Designing a minibinder against a DinB superfamily protein from Algoriphagus

This site asks a binder to handle several kinds of chemistry at once. Aromatic rings and histidines line the target's helices, one loop mixes phenylalanines with exposed backbone, and a polar edge carries both arginines and acids. Covering the greasy parts costs polar groups their water, so those groups need new partners.

The target, a DinB superfamily protein from Algoriphagus, has this sequence: MEIKDINLLFQRDLDRLRKEVEAYQREEDLWIVVPGTSNSGGNLTMHLLGNLQAFIGSDMGKIPYQRDREREFGAKNIPRIELLDEIDLVKGIMDRSLNNLNSQELEKISPHGFFGYEMTQGYFLIHLYGHFNYHLGQINYHRRMINQG

The starting binder, a 70-residue helical miniprotein, is: GEDEDETEEEAIKRRLRKELKGLVRKVLGTPRYDGDIDEWTRDASEAELRKMVKYQAKRLKKVEAAAAAQ

In silico complex, binder last:
């Protein structure tokens, strides 16, 4: 895996996230929780942005960030323009953070160890990319289920 | 019908998840990852949770040994 390739994929898919947020027919639809699910599209968007800023921006890129997971899942009615602006901000943070890594960093052991085994930073980056697309898919279906058909 | 009793398996997983969070707090020095742990273990089996706890306990011993050597 090349750092430039994972950066290009994150940039492409942050643009996809931006398009999903724009595509909600009504701004308030972002904050609807569909029966049988736990999270609105707005909250999942905030969660993805907080996740990337914490694990990549701060932990890898050394760009200070104070994570607020309660706000990610508890906030409501954040204006759509603020979500779009934050996506644009996070794209810049990701580009700076990943461009400052070298290929040897990918072989270092991740400090987190959440999965019960030793993993490299490269492995963790792939995990974060998978996590991003998992929730991007949830956001797409949330939008479609509410009123897009 | 309306019996809200937690199953034995659910009780074990709840205990293991609590233990895991406690270990991670000690290893990393912060509670900041508690929510990430809840998210990542939502569908974990008891065996997976025990593996995670064992791994973090091993990490904690390394951290404590390094601190004692300074």
């Amino acid at each position: 895996m090349e750092i430039k390739d994972i950066n290009l994929l994150f940039q492409r898919d942050l643009d996809r996230l931006r398009k999903e947020v724009e595509a909600y027919q009504r701004e308030e639809d972002l904050w609807i929780v569909v029966p049988g699910t736990s999270n609105s599209g707005g909250n999942l968007t905030m969660h993805l942005l907080g996740n990337l800023q914490a694990f990549i921006g701060s932990d890898m890129g050394k760009i200070p960030y104070q994570r607020d997971r309660e706000r990610e899942f508890g906030a409501k009615n954040i204006p759509r323009i603020e979500l779009l602006d934050e996506i644009d901000l996070v794209k810049g943070i990701m580009d700076r953070s990943l461009n400052n890594l070298n290929s040897q960093e990918l072989e270092k052991i991740s400090p987190h160890g959440f999965f019960g085994y030793e993993m490299t930073q490269g492995y963790f980056l792939i995990h974060l990319y998978g996590h991003f697309n998992y929730h991007l898919g949830q956001i797409n279906y949330h939008r479609r289920m509410i009123n897009q058909g | 019908g309306e019996d809200e009793d937690e199953t034995e398996e659910e009780a074990i997983k709840r205990r293991l998840r609590k233990e895991l969070k406690g270990l991670v707090r000690k290893v990393l020095g912060t509670p900041r990852y508690d929510g990430d742990i809840d998210e990542w273990t939502r569908d974990a089996s008891e065996a997976e949770l025990r593996k995670m706890v064992k791994y973090q306990a091993k990490r904690l011993k390394k951290v404590e040994a390094a601190a004692a050597a300074q």

None of these binders has been made or assayed, so all structures and binding effects are predictions. Each mutant is built on the reference, meaning the best design so far, and compared with it. Substitutions always refer to the binder.

R32E+D36R+Y55R is predicted to weaken binding greatly, and no reliable complex emerges. In the reference, binder Arg32 pairs with target Asp59, binder Asp36 pairs with target Arg67 and Arg69, and binder Tyr55 lies along the target's Gly113 to Glu118 loop. Both charge reversals would put like charges together, a plausible source of the loss.

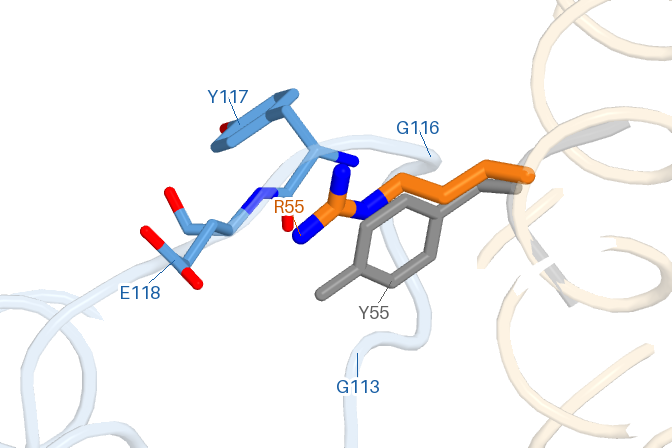
Y55R on the earlier pose near target Gly113, Gly116, Tyr117 and Glu118, with the old side chain gray, the new one orange and target residues blue. In every panel, a dashed line is a polar contact in that particular model; only those that persist from model to model count as bonds in the text.

R32K+Y33F+E39G is far inferior by the score and cannot be placed with confidence. Phenylalanine lacks the hydroxyl that binder Tyr33 offers target Asp59. Glycine removes the carboxylate with which binder Glu39 engages target His47, His131, His135 and Arg69, and may loosen the second helix too.

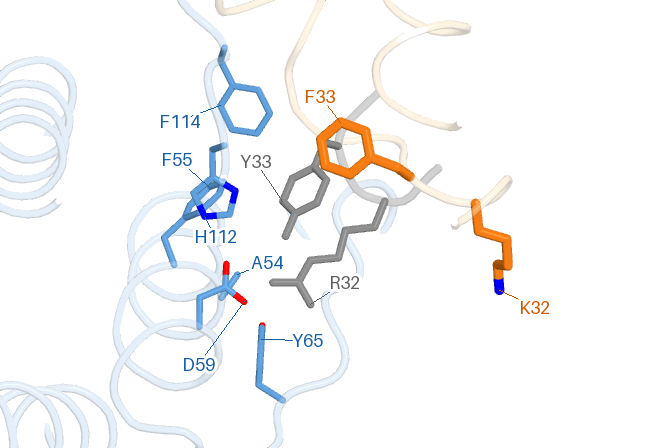
Y33F and R32K on the earlier pose, near target Phe55, Asp59 and His112.

Y33R+K51E is a much poorer predicted binder, with no dependable pose. Binder Lys51 only grazes the target, whereas the Tyr33 ring rests against target Phe55, His112 and Phe114. Arginine could in principle pair with target Asp59, but may fill that aromatic niche badly.

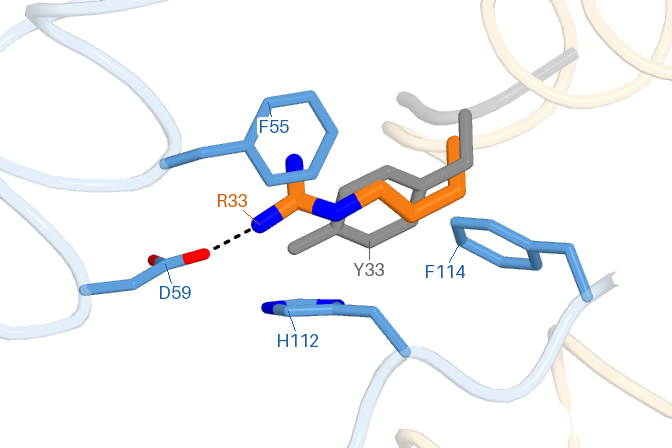
Y33R with target Phe55, Asp59, His112 and Phe114.

The calculation strongly disfavors R32K+I37D and leaves its binding mode unresolved. Lysine keeps the charge of binder Arg32 but loses the guanidinium geometry that can reach both target Asp59 and the Ala54 backbone. Aspartate at binder position 37 would put a charge beside target Phe114, where burial could be costly.

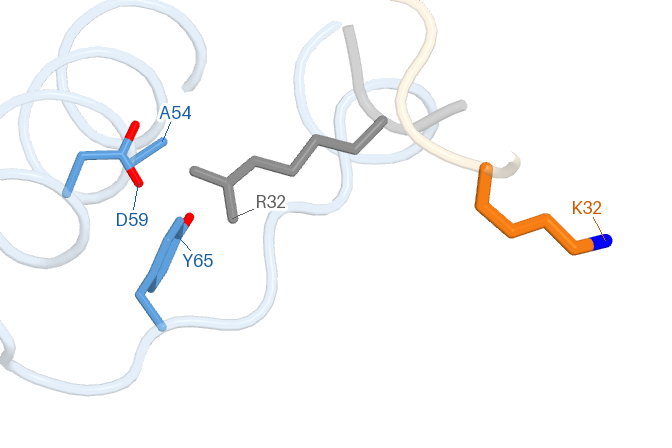
R32K on the earlier pose, near target Ala54, Asp59 and Tyr65.

V24I+R32E+R59G is predicted to diminish binding sharply, again without a trustworthy complex. The first substitution is mild, at a position that just brushes target Phe114. The others point an acid toward target Asp59 and remove the hydrogen bonds from binder Arg59 to the backbone of target Pro111 and His112.

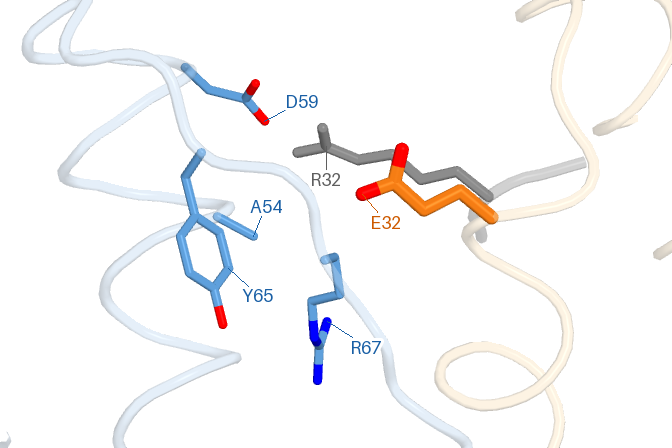
R32E with target Ala54, Asp59, Tyr65 and Arg67.

I37V+K51N+Y55R scores as far inferior, and its placement is uncertain. Binder Ile37 and Lys51 make only glancing contacts, so suspicion falls on losing the Tyr55 ring, a flat surface suited to the target's glycine-containing loop. That substitution is not tested alone, however.

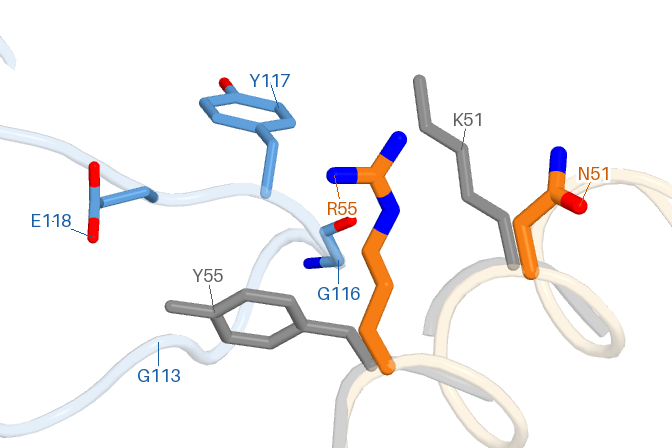
Y55R and K51N on the earlier pose, near target Gly113, Gly116, Tyr117 and Glu118.

V24H+I37M is predicted to strengthen binding and becomes the reference. Binder Val24 and Ile37 hardly reach target Phe114, but the longer histidine and methionine both settle against it, as does binder Asp36. Better enclosure of that ring probably outweighs the loss of binder Arg32's links to target Asp59 and Ala54. The arginine now bonds to the target Tyr65 backbone.

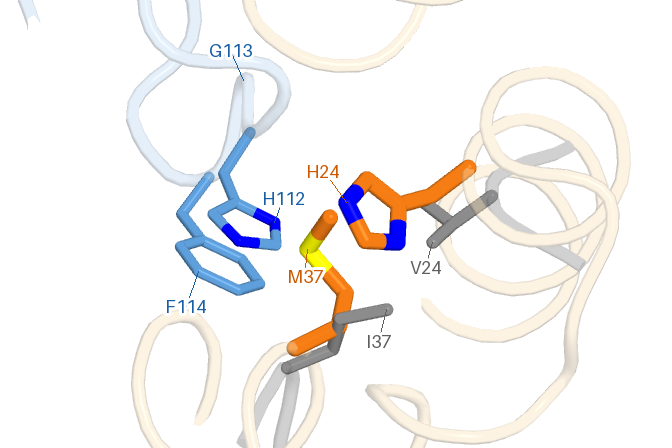
V24H and I37M with target His112, Gly113 and Phe114.

R32N+G35Q is a poorer predicted binder, so neither substitution is kept. Binder Asn32 trades the arginine's Tyr65 bond for contact with target Arg67, and binder Gln35 reaches target Phe73. Meanwhile target Arg69 loses its salt bridges to binder Asp36 and Glu39 and gains one to Asp34. With gains and losses so mixed, the contacts do not clearly explain the result.

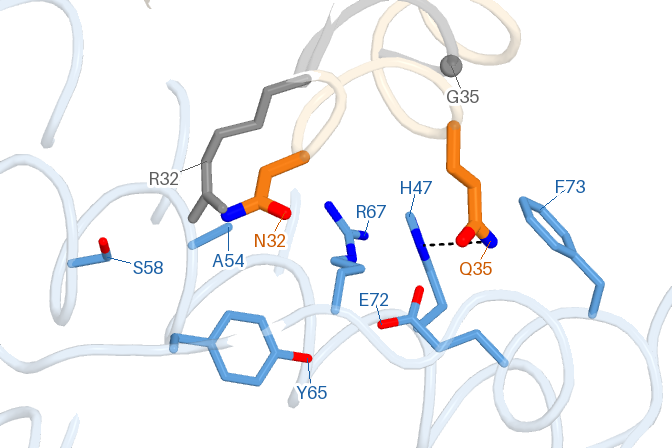
R32N and G35Q with target Tyr65, Arg67, Glu72 and Phe73.

L28E+R32K+Y33S is heavily disfavored by the calculation, which finds no convincing arrangement. Binder Leu28, a nonpolar partner for target Pro111, becomes charged, and serine is too small to cover target Phe55, His112 and Phe114 as binder Tyr33 does. Either change could undermine the interface.

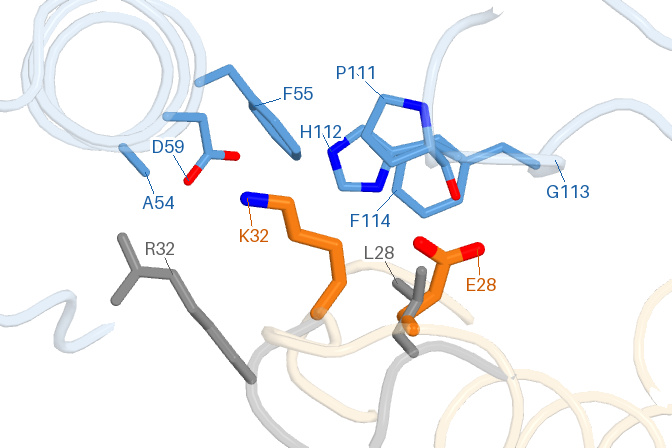
R32K and L28E on the earlier pose, near target Ala54, Asp59 and Pro111.

D36S+W40M+Q56P is predicted to weaken binding, and the binder docks differently. In the reference, binder Trp40 sits among target Phe114, Phe115, His127 and His131, Asp36 pairs with the target arginines, and Gln56 bonds to the target Gly113 backbone. Now Ser36 has no consistent partner, while Met40 and Pro56 lie near target Asp88 and Asp85 respectively. Proline may also distort the third helix.

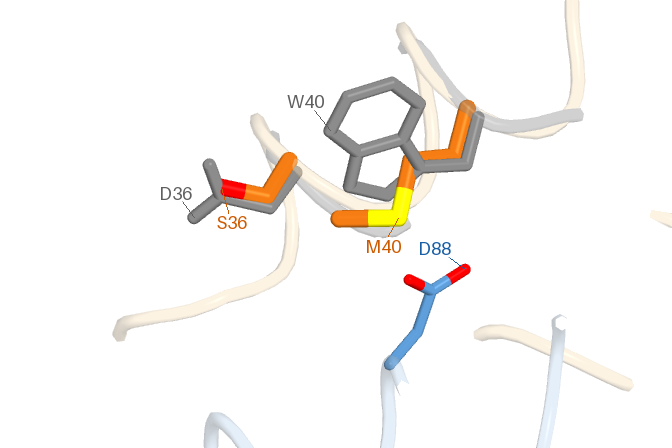
W40M and D36S with target Asp88, the old binder laid onto the new pose.

Y33H+G35Q+R59M is predicted to boost binding greatly and takes over as the reference. Binder His33 keeps the bond to target Asp59 and the contacts with Phe55 and His112, but leaves Phe114. Where glycine offered almost nothing, binder Gln35 lies against target Arg67, Arg69 and Phe73 and hydrogen-bonds to Glu72. Binder Met59 replaces a backbone bond with nonpolar contact on target Pro111 and His112.

Elsewhere, binder His24 gains a hydrogen bond to target His112 and binder Leu20 reaches Phe114, which may indicate a snugger fit around that loop. G35Q has now appeared in mutants with opposite outcomes, so the credit belongs to the combination.

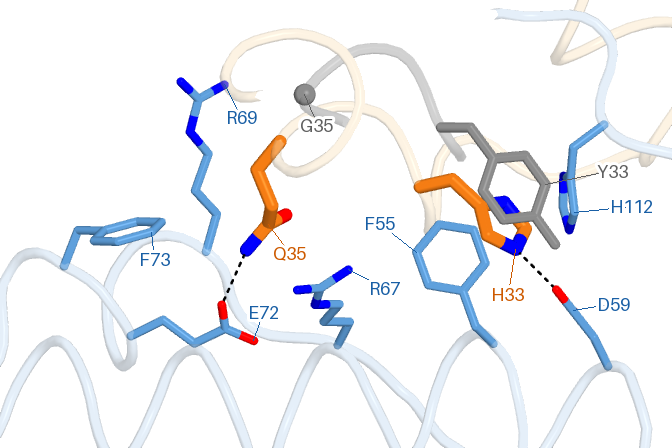
Y33H and G35Q with target Phe55, Asp59, Arg67, Arg69, Glu72, Phe73 and His112.

D36N+W40S+Q56V is far inferior by the score, with no credible pose. Binder Trp40 fills a broad pocket formed by target Phe55, Phe114, Phe115, Phe124, His127, Leu128 and His131, which serine would leave mostly empty. Asparagine also removes the charge that pairs with target Arg67, and valine cannot make binder Gln56's hydrogen bonds to the target backbone.

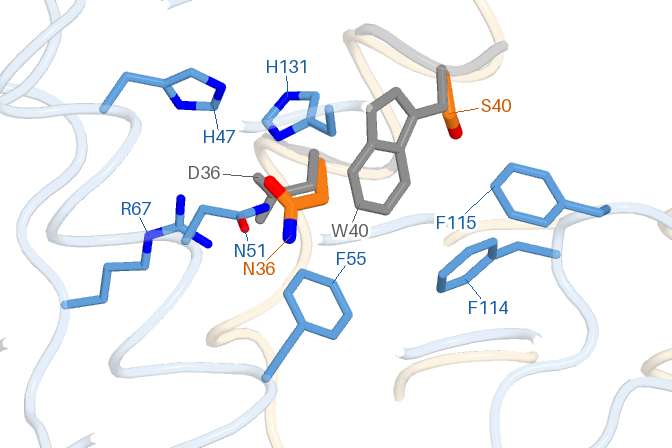
W40S and D36N on the earlier pose, near target Phe55, Arg67, Phe114, Phe115 and His131.

The calculation disfavors D36Y+M52V by a wide margin and yields no firm complex. Binder Asp36 fits between target Asn51, Phe55 and Arg67, where a bulky neutral ring may crowd its neighbours. Valine probably lacks the reach of binder Met52 across target Phe114, Phe115 and Gly116.

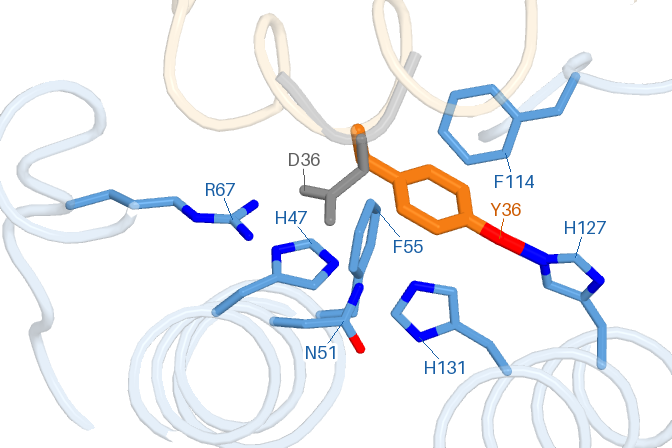
D36Y with target Asn51, Phe55 and Arg67.

R32M+M59R is a much poorer predicted binder. In this reference, binder Arg32 engages target Ala54, Ser58, Asp59 and Arg67, and methionine holds on to none of them. Binder Arg59 bonds to the target Pro111 backbone but gives up methionine's packing. Binder Leu20 and Met52 also leave target Phe114, so both the polar edge and the aromatic loop seem to suffer.

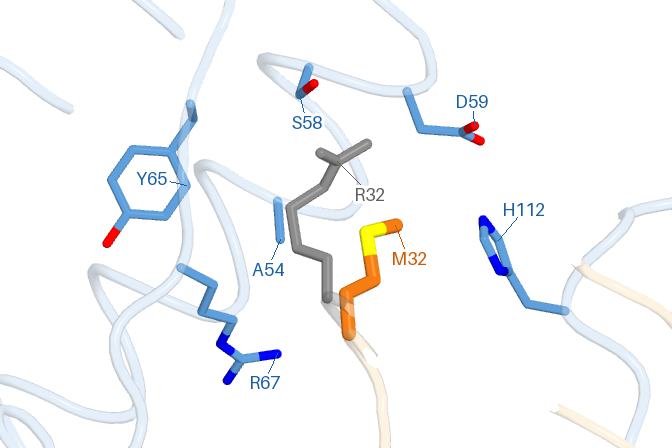
R32M with target Ala54, Ser58, Asp59 and Arg67.

H24I+H33Y+A66K is predicted to diminish binding severely. Binder Ile24 still touches target Phe114 but loses histidine's hydrogen bond and packing with His112. Binder Tyr33 regains Phe114, yet Leu20 loses that contact and Leu28 shifts to it from target Pro111 and His112. Binder position 66 stays off the interface, so the histidine replacements are the likelier cause.

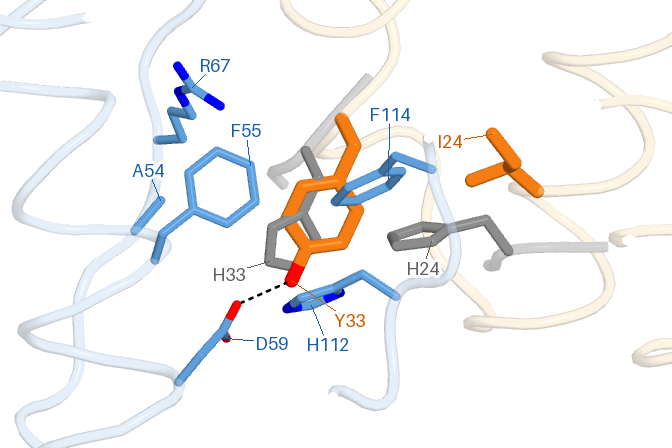
H33Y and H24I with target Phe55, Asp59, His112 and Phe114.

P31D+R32N+M37I is superior by the score and is carried forward as the reference. Binder Pro31 had no lasting contact, whereas Asp31 hydrogen-bonds to target Gln66 and pairs with Arg69. Binder Asn32 gives up target Ser58 and Asp59 to bond with Gln66 and the backbone of Tyr65 and Arg67. Binder Ile37 keeps the Phe114 contact. R32N was earlier part of a disfavored mutant, so its value may depend on neighbours such as Asp31.

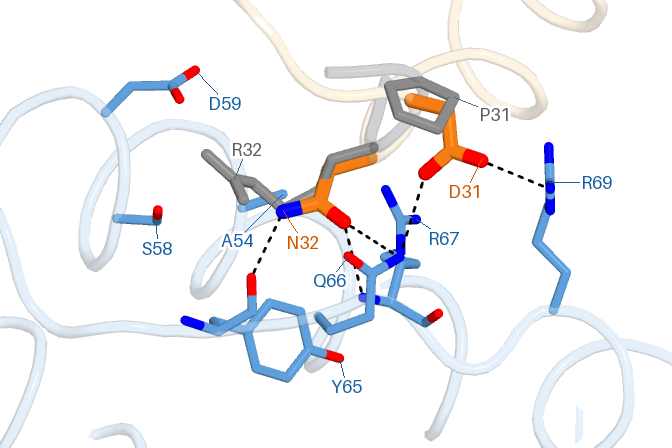
R32N and P31D with target Tyr65, Gln66, Arg67 and Arg69.

H24F+H33Y+Q35G is predicted to weaken binding greatly. Binder Phe24 covers target His112 and Phe114 but cannot hydrogen-bond. Binder Tyr33 bonds to the target Ala54 backbone instead of Asp59, and Gly35 abandons most of the contact with the target arginines. Binder Trp40 also loses target Leu128 and its bond to His131. Larger rings apparently do not make up for these losses.

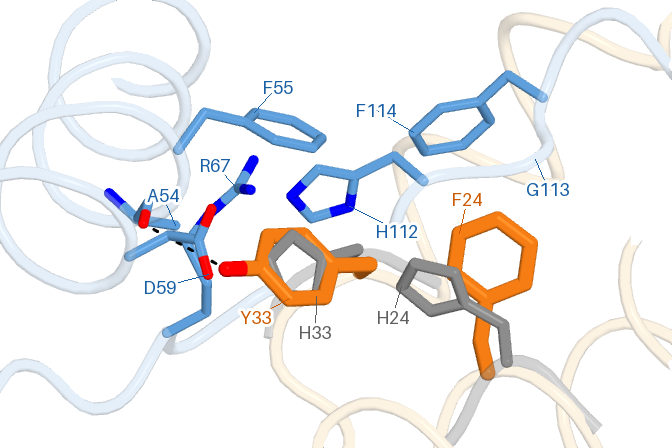
H33Y and H24F with target Ala54, Phe55, Asp59, His112 and Phe114.

D31A+N32Q+Y55K is strongly disfavored by the calculation. Alanine erases binder Asp31's links to target Gln66 and Arg69. Glutamine, one methylene longer than asparagine, keeps Arg67 but misses Tyr65 and Gln66. Binder Lys55 follows the target loop as tyrosine did, except at Gly116. The thinner polar network is a likely contributor.

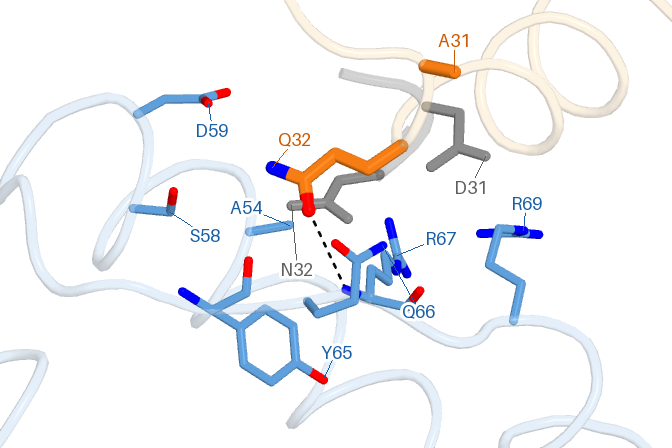
N32Q and D31A with target Tyr65, Gln66, Arg67 and Arg69.

N32R+W40A is inferior by the score, and the reference stands. Binder Arg32 recovers target Ser58 and Asp59, although binder Asp31 loses its bond to Gln66. Of the whole tryptophan pocket, binder Ala40 touches only target Phe114 and Phe115. The vacated space probably costs more than the salt bridge returns.

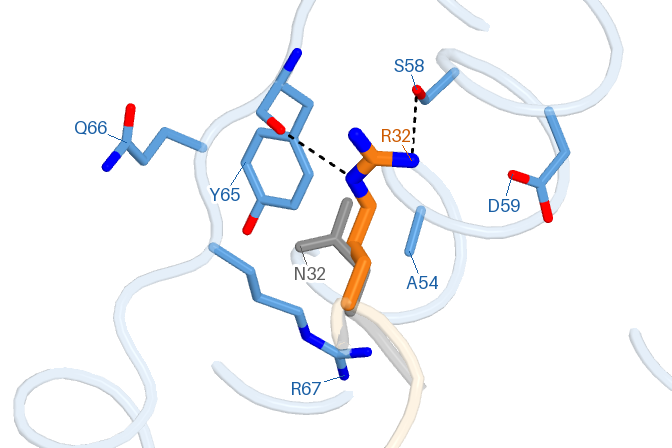
N32R with target Ala54, Ser58, Asp59, Tyr65, Gln66 and Arg67.

The best design overall is V24H+P31D+R32N+Y33H+G35Q+R59M relative to the start, with position 37 back at isoleucine. It is a far better predicted binder, with a confidently modelled interface: GEDEDETEEEAIKRRLRKELKGLHRKVLGTDNHDQDIDEWTRDASEAELRKMVKYQAKMLKKVEAAAAAQ

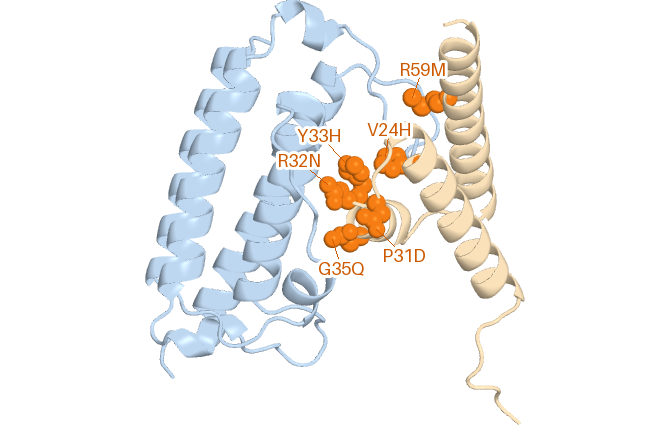
The final complex, with the target pale blue, the binder pale orange and side chains that differ from the start as orange spheres.

Because substitutions always come in groups, preferences at single positions are inferences. The predictions favor a large aromatic, binder Trp40, in the target's phenylalanine and histidine pocket, with binder Leu20, Ile or Met at 37, and Met52 surrounding target Phe114. Along the same target loop they favor binder Leu28 and Met59 against Pro111 and His112, Tyr55 over the glycines, and Gln56 bonding to the backbone. Histidines at binder positions 24 and 33 combine ring packing with hydrogen bonds to target His112 and Asp59 respectively.

On the polar side, the predictions favor binder Asp31, Asp34 and Asp36 facing the target arginines, Gln35 lying against them, and Glu39 meeting target His47, His131 and His135. Binder position 32 suits asparagine alongside Asp31, with arginine workable in earlier designs. The changes to avoid, by these calculations, are shrinking Trp40, removing the acid at 36, placing an acid at 32, putting charges on the nonpolar contacts, and trading the two histidines for hydrophobic or larger side chains.